Fitting a nanobody to a WYL domain

A lone tryptophan sits on a strand near the end of the target, a WYL domain-containing protein from Paenibacillus. The site around it is mostly strands, mixing greasy side chains with polar and charged ones. The binder is a 124-residue nanobody.

Target sequence: MKMSIGQTIEMIYLDKAGKITQRTIEVRGIRDGRIRATCLSTGQPRVFLAANILSWRPVPERQHA

Starting nanobody: QVQLVESGGGLVQPGGSLRLSCAASGFTFSNYIMGWFRQDPGKEREFVAALNAGNGNTAYADSVKGRFTISRDNAKNTLYLQMNNPKPEDTAVYYCARIDIGGPFGYGEPTYYWGQGTQVTVSS

Structure prediction before any mutation:
Amino acid sequence: MKMSIGQTIEMIYLDKAGKITQRTIEVRGIRDGRIRATCLSTGQPRVFLAANILSWRPVPERQHA
Amino acid sequence: QVQLVESGGGLVQPGGSLRLSCAASGFTFSNYIMGWFRQDPGKEREFVAALNAGNGNTAYADSVKGRFTISRDNAKNTLYLQMNNPKPEDTAVYYCARIDIGGPFGYGEPTYYWGQGTQVTVSS
């Protein structure tokens, strides 16, 4: 499964403090093992390390029609 | 039904080694994040190590990096923790865990399936 820019994903992420966390993010950029994203829980931009993503799944998009 | 059974705990001398095992049943082991945690009395469970479900990448707590190794044997549905050069501060109950994405989108926390734990005591 391949992650794409513009995709909303939910992931299990190992943070810098060594905690296992669950986050929902909108992918804004993917470069050099870094993922630039918006955290949906806070609305804030953040950079994640791809190597620290333990698992992820796409979030189904809701139709707006 | 998900079951996780730890074994291999016991008394070990500083600088020695010990290997913990976790026999998993009720699910396809390789499809899930598997990890080891540990807990001192009166404290929260502390992350030790994890294996990514897909590519088998590993992650470690800084306190054990370079000394402990997580691995798996998919044919035996078994997770391992090789504990080299243990220190007295590594004394704890060690728990095997399966870690799932949990809850509603945007509000969930990881869902854990825990084993019963195995005691490791590192003598001073």
């Amino acid at each position: 499964m391949k992650m794409s820019i513009g995709q909303t994903i939910e992931m299990i992420y190992l943070d810098k403090a060594g905690k296992i966390t669950q986050r929902t993010i909108e992918v804004r950029g993917i470069r050099d093992g870094r993922i630039r994203a918006t955290c949906l829980s806070t609305g804030q931009p953040r950079v994640f390390l791809a190597a620290n993503i333990l698992s992820w799944r796409p979030v189904p998009e809701r139709q707006h029609a | 039904q998900v079951q996780l059974v730890e074994s291999g705990g016991g008394l070990v001398q500083p600088g020695g080694s010990l290997r913990l095992s976790c026999a998993a049943s009720g699910f396809t082991f390789s499809n899930y994040i598997m990890g080891w945690f540990r807990q001192d009395p009166g404290k929260e469970r502390e992350f030790v190590a994890a294996l990514n479900a897909g590519n088998g990448n590993t992650a470690y707590a800084d306190s054990v990096k370079g000394r402990f190794t997580i691995s798996r044997d998919n044919a035996k549905n078994t997770l391992y923790l090789q504990m080299n050069n243990p220190k007295p501060e590594d004394t704890a109950v060690y728990y095997c865990a399966r870690i799932d994405i949990g809850g509603p989108f945007g509000y969930g926390e990881p869902t854990y399936y825990w084993g019963q734990g195995t005691q490791v005591t590192v003598s001073s």

Every structure and outcome here is a computer prediction, and none is a laboratory measurement. Numbering runs straight along each chain, with no antibody scheme.

At the start, the binder's CDR3 loop lies against the target's tryptophan, Trp56, and its neighbors, and reaches across to Ile12 and Gln22. CDR1 and CDR2 meet target Leu54, while the framework's Phe37 and Phe47 cover target Ile20. Each design is compared with the working design, the best one so far. Mutations are always in the binder.

Problem: What happens with methionine in place of Ile33 in CDR1 and tyrosine in place of Ile99 in CDR3?

Solution: The design ranks far worse, with no reliable pose. Ile33 had rested on target Ile12, Leu54 and Ser55, and Ile99 had grazed Ile12 and Ile20. Longer side chains may fit poorly here, but either mutation could be responsible.

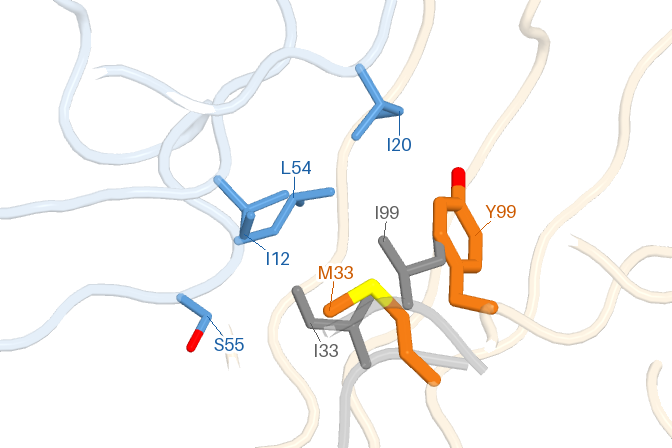
Methionine at 33 and tyrosine at 99 near target Ile12, Ile20, Leu54 and Ser55, with old side chains gray, new ones orange and target residues blue. Dashes in these pictures mark polar contacts in a single prediction; the discussion ignores those that don't recur across predictions.

Problem: What about isoleucine in place of Phe105 and phenylalanine in place of Pro110, both in CDR3?

Solution: This pair comes out behind in the prediction. The binder docks differently: position 105 leaves target Arg57, Val59 and Pro60 for Leu14, and position 110 trades Ile12, Thr21 and Gln22 for Leu14 and residues 52 to 54. Both find greasy partners, but the original arrangement is lost.

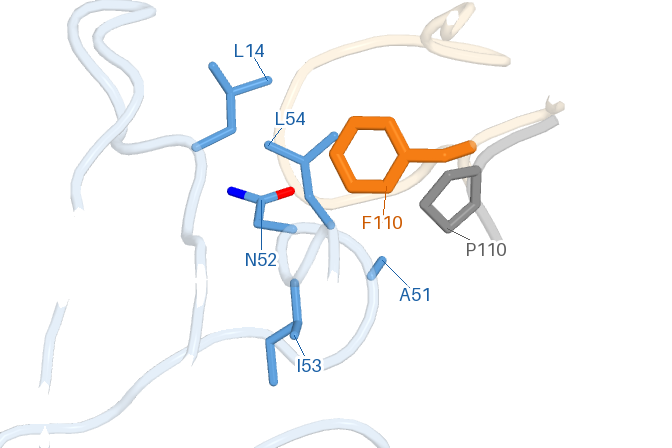
Phenylalanine at 110 near target Leu14, Ile53 and Leu54, with the old binder laid onto the new pose.

Problem: How does aspartate in place of Gly102 in CDR3 fare?

Solution: It ranks worse. The glycine's backbone hydrogen bond to target Gln22 disappears and the pose shifts. Binder Ala59 picks up target Leu14 and Leu54, but binder Ile101 loses Glu10, Trp56 and Arg57. The loop may need glycine's flexibility to make that bond.

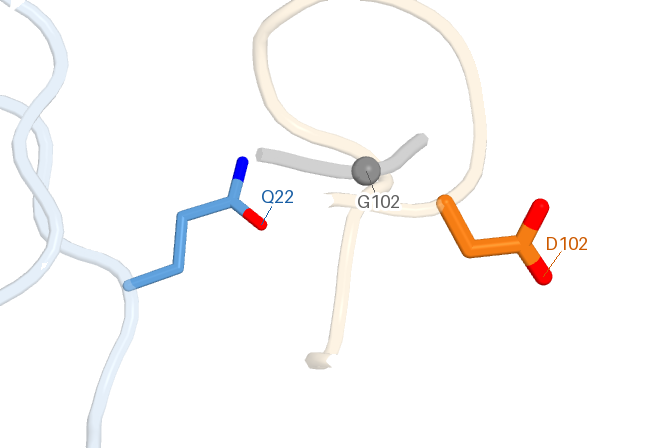
Aspartate at 102 with target Gln22.

Problem: What does serine in place of Ile99 do?

Solution: The design falls behind in the prediction. Serine gives up the light touch on target Ile12 and Ile20, and the binder shifts. CDR2 gains hydrogen bonds to the target backbone, while binder Ile33 loses Ser55 and Ile101 loses Glu10. Isoleucine's greasy bulk may help position the loops.

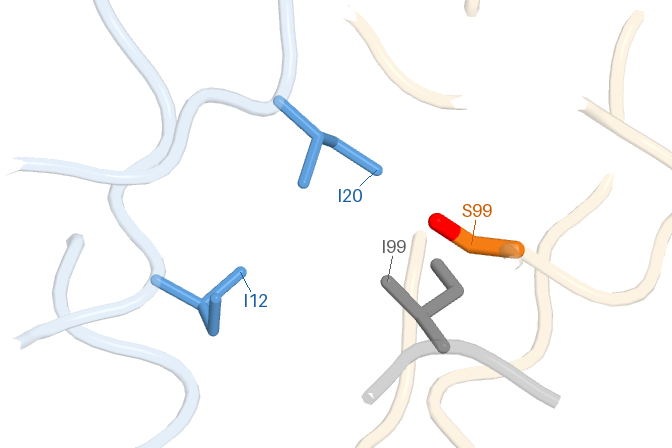
Serine at 99 with target Ile12 and Ile20.

Problem: And aspartate in place of Ile101 in CDR3?

Solution: It ranks worse. Isoleucine had touched target Glu10, Ile12, Gln22, Trp56 and Arg57. Aspartate keeps Ile12 and Gln22 and forms a salt bridge with Arg57, but lets go of Glu10 and Trp56. The charge pair apparently cannot repay the lost nonpolar coverage.

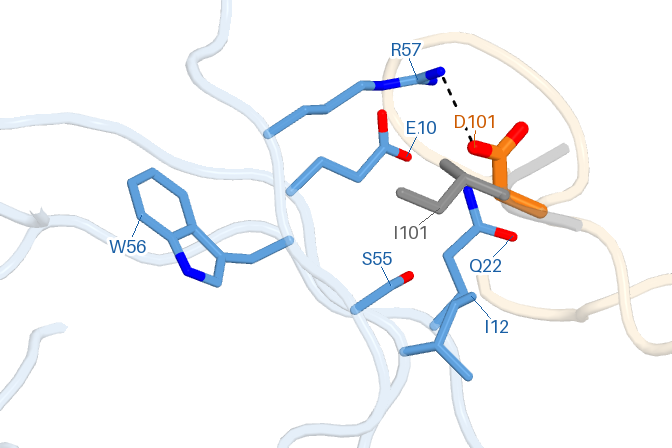
Aspartate at 101 among target Glu10, Ile12, Gln22, Trp56 and Arg57.

Problem: What follows from threonine in place of Pro110?

Solution: The prediction puts it far behind and settles on no dependable pose. Proline had lain against target Ile12, Thr21 and Gln22. Its ring both offers a nonpolar surface and restrains the backbone, and threonine probably replaces neither role well.

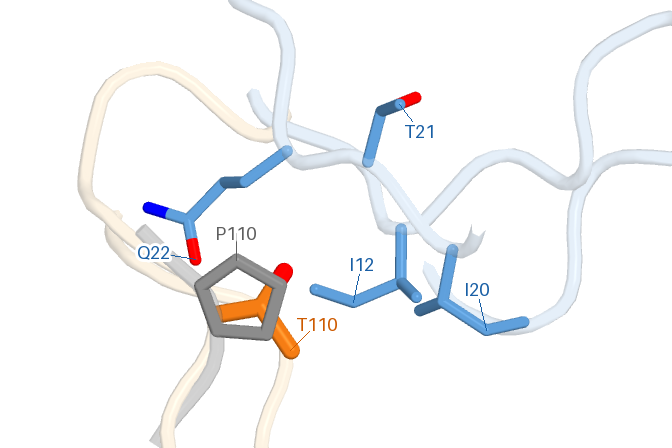
Threonine at 110 near target Ile12, Thr21 and Gln22, with the variant laid onto the earlier pose.

Problem: How does CDR3 take glycine in place of Phe105 and asparagine in place of Gly106?

Solution: The design ranks about the same and is not kept. Position 105 loses target Arg57, Val59 and Pro60, and position 106 loses its backbone hydrogen bond to Glu10. Neither finds a lasting new partner, which suggests that these contacts are dispensable.

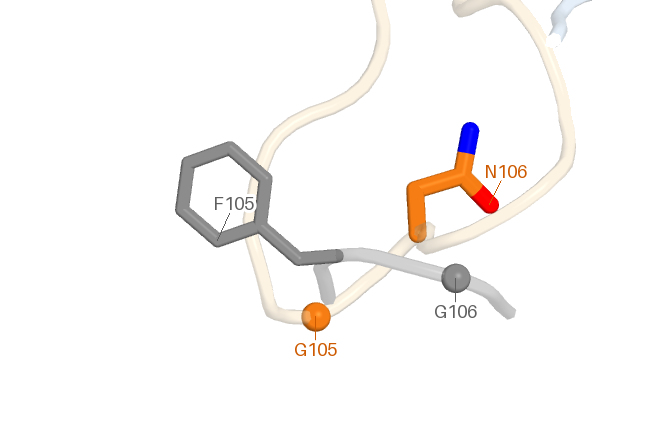
Glycine at 105 and asparagine at 106, with the old binder laid onto the new pose and no target residue close enough to draw.

Problem: What about asparagine in place of Asp100 and serine in place of Tyr112, also in CDR3?

Solution: Together they rank far worse, leaving the pose uncertain. Asp100 had only brushed target Ile12 and Gln22, and Tyr112 only Ile20. Such faint contacts do not explain the drop, though one or both residues may support the loop's shape.

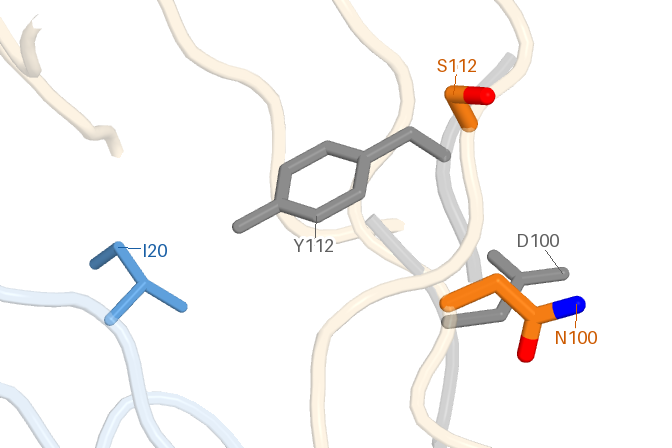
Asparagine at 100 and serine at 112 with target Ile20, the variant laid onto the earlier pose.

Problem: What happens with lysine in place of Ile33?

Solution: It comes out far behind in the prediction, with no trustworthy docking. The old side chain sat against target Ile12, Leu54 and Ser55. Burying a charged amine on that largely greasy patch is likely to be costly.

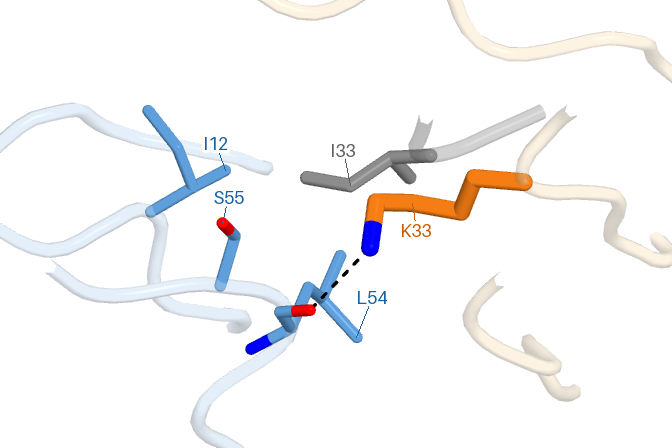
Lysine at 33 with target Ile12, Leu54 and Ser55.

Problem: How does leucine in place of Tyr112 compare?

Solution: The design ranks worse. The faint contact with target Ile20 goes, and elsewhere binder Asn52 loses target Leu54 and binder Ile101 loses Trp56. These more distant losses suggest that tyrosine helps seat the binder in a way leucine cannot.

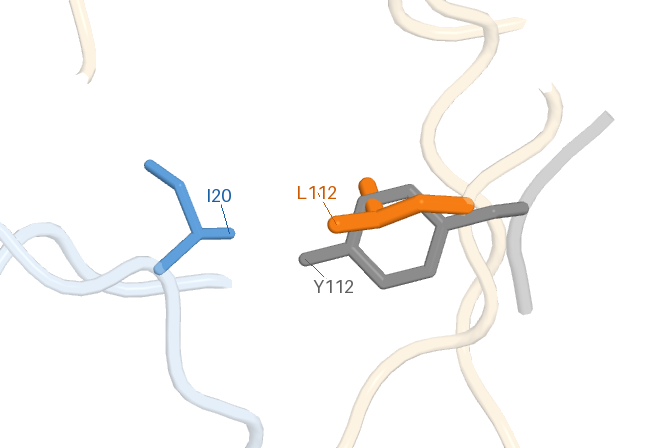
Leucine at 112 with target Ile20.

Problem: What comes of glutamine in place of Ile99 with glycine in place of Phe105?

Solution: The pair lands far behind in the prediction, and no pose is credible. Glycine at 105 was tolerated in an earlier pairing, so suspicion falls on polar glutamine beside target Ile12 and Ile20, although it is not tested alone.

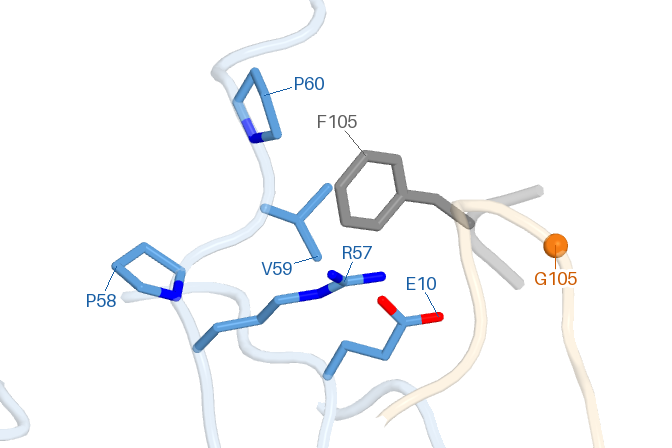
Glycine at 105 with target Glu10, Arg57, Val59 and Pro60.

Problem: What about proline in place of Glu109 and glycine in place of Pro110?

Solution: This ranks far worse, again without a dependable pose. Glu109 had just grazed target Gln22, while Pro110 had covered Ile12, Thr21 and Gln22. Moving the ring one step along CDR3 may reshape the loop, though the two effects cannot be separated.

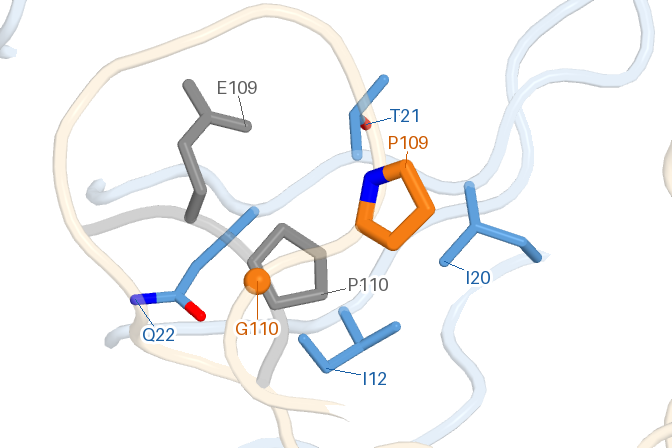
Proline at 109 and glycine at 110 near target Ile12, Thr21 and Gln22, with the variant laid onto the earlier pose.

Problem: What does phenylalanine in place of Ile101 do?

Solution: It comes out far ahead in the prediction and becomes the working design. The ring keeps target Glu10, Ile12, Gln22, Trp56 and Arg57, and adds Met11 and Ser55. A broad nonpolar face seems to fill this spot across the strands better than isoleucine, and much better than the small, charged aspartate.

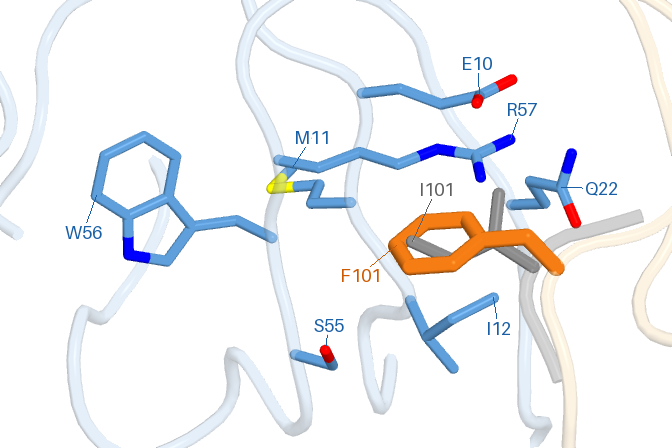
Phenylalanine at 101 among target Glu10, Met11, Ile12, Gln22, Ser55, Trp56 and Arg57.

Problem: How does proline in place of Ala53 in CDR2 fare?

Solution: The ranking is essentially unchanged, and alanine stays. Its backbone hydrogen bond with target Leu54 is lost with proline, which has no amide hydrogen to donate. That bond appears to contribute little.

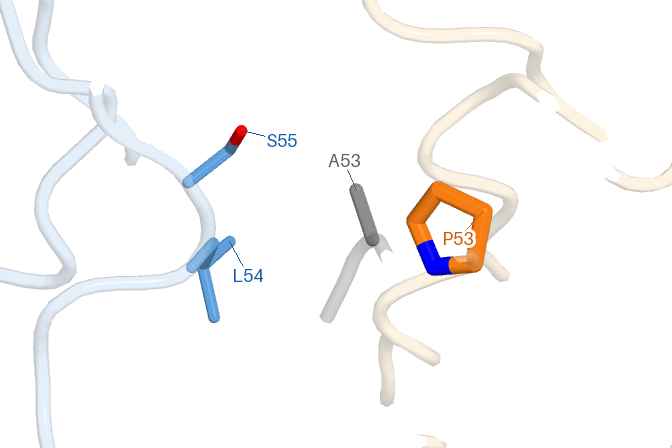
Proline at 53 with target Leu54 and Ser55.

Problem: And glutamine in place of Phe105 with threonine in place of Glu109?

Solution: The prediction has them about level with the working design, which stands. Phe105 had leaned on target Glu10, Arg57, Val59 and Pro60, whereas glutamine loses Arg57 and only skims the rest. Position 109 brushes Gln22 either way. Once more, the ring at 105 looks optional.

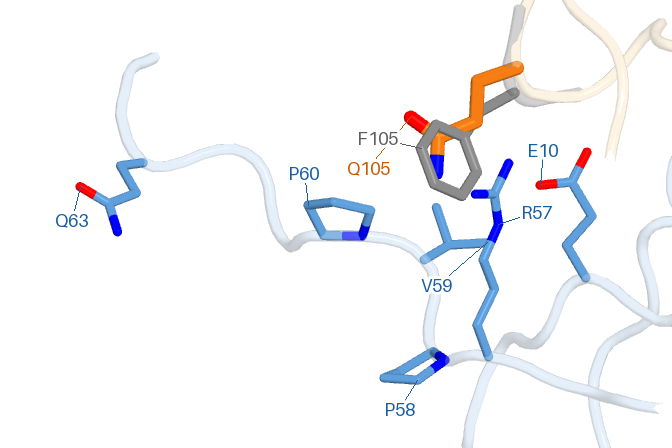
Glutamine at 105 near target Glu10, Arg57, Val59 and Pro60.

Problem: What happens with leucine in place of Ile33 and arginine in place of Asn57 in CDR2?

Solution: The design ranks better, and both mutations join Phe101 in the working design. Leucine keeps target Ile12 and Leu54 but drops Ser55. The binder's new Arg57 hydrogen bonds to the backbone of target Ala50, where asparagine had no stable contact, while binder Pro110 loses a contact with Ile20. Either mutation, or both, could supply the gain.

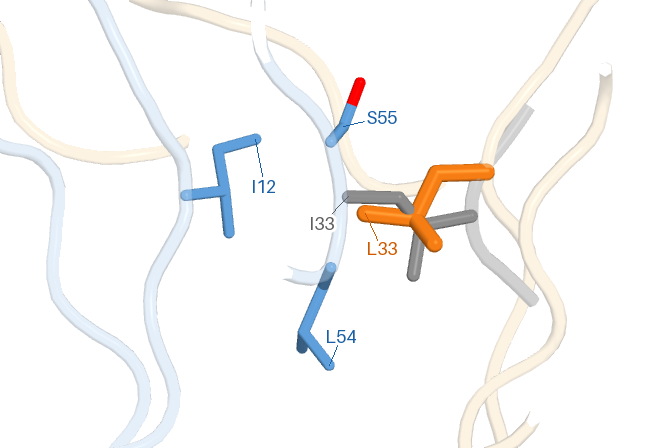
Leucine at 33 with target Ile12, Leu54 and Ser55.

Problem: What about isoleucine in place of the binder's Arg57?

Solution: It ranks about the same, so arginine remains. The hydrogen bond gives way to glancing contacts with target Ala51 and Ile53. Binder Gly106 gains a backbone bond to target Thr24, and binder Ala50 loses target Leu54. Arginine's bond therefore seems replaceable, though this does not show that Leu33 explains the earlier gain.

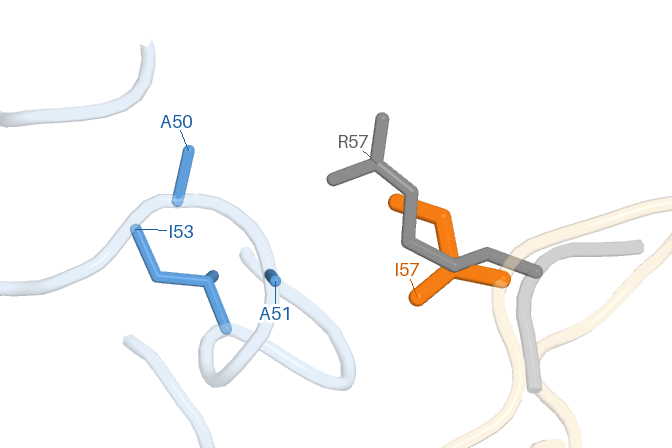
Isoleucine at binder position 57 with target Ala50, Ala51 and Ile53.

The best design overall carries Leu33, Arg57 and Phe101. It ranks far better than the start, and its interface is predicted with confidence.

Final nanobody: QVQLVESGGGLVQPGGSLRLSCAASGFTFSNYLMGWFRQDPGKEREFVAALNAGNGRTAYADSVKGRFTISRDNAKNTLYLQMNNPKPEDTAVYYCARIDFGGPFGYGEPTYYWGQGTQVTVSS

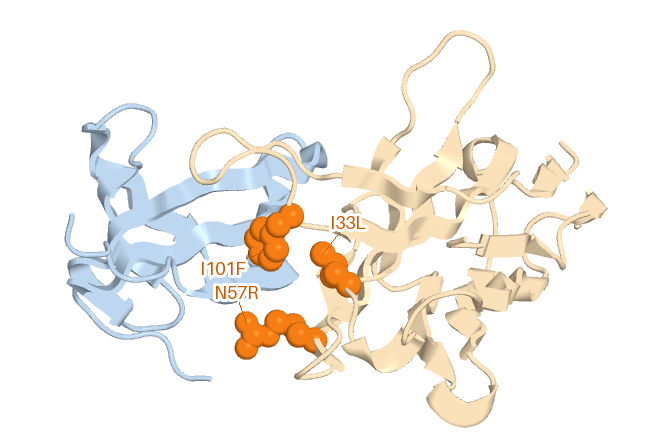
The final complex, with the target pale blue, the binder pale orange and the side chains changed from the start as orange spheres.

The predictions favor a binder that covers this target's strands with well-fitted nonpolar side chains. The clearest preference is phenylalanine at binder position 101, spanning target Ile12, Gln22, Trp56 and Arg57. Position 33 suits leucine or isoleucine against target Ile12 and Leu54, and position 99 does best with its isoleucine beside Ile12. Binder Phe37 and Phe47 cover target Ile20 in both the starting and final designs, but were never varied.

The predictions also favor keeping binder Gly102 for its backbone bond to target Gln22, Pro110 against Thr21 and Gln22, and Tyr112 despite its slight contact. Binder positions 53, 57, 105 and 106 look more forgiving. The changes to avoid are lysine at 33, polar residues at 99, aspartate at 101 or 102, and loss of the proline at 110.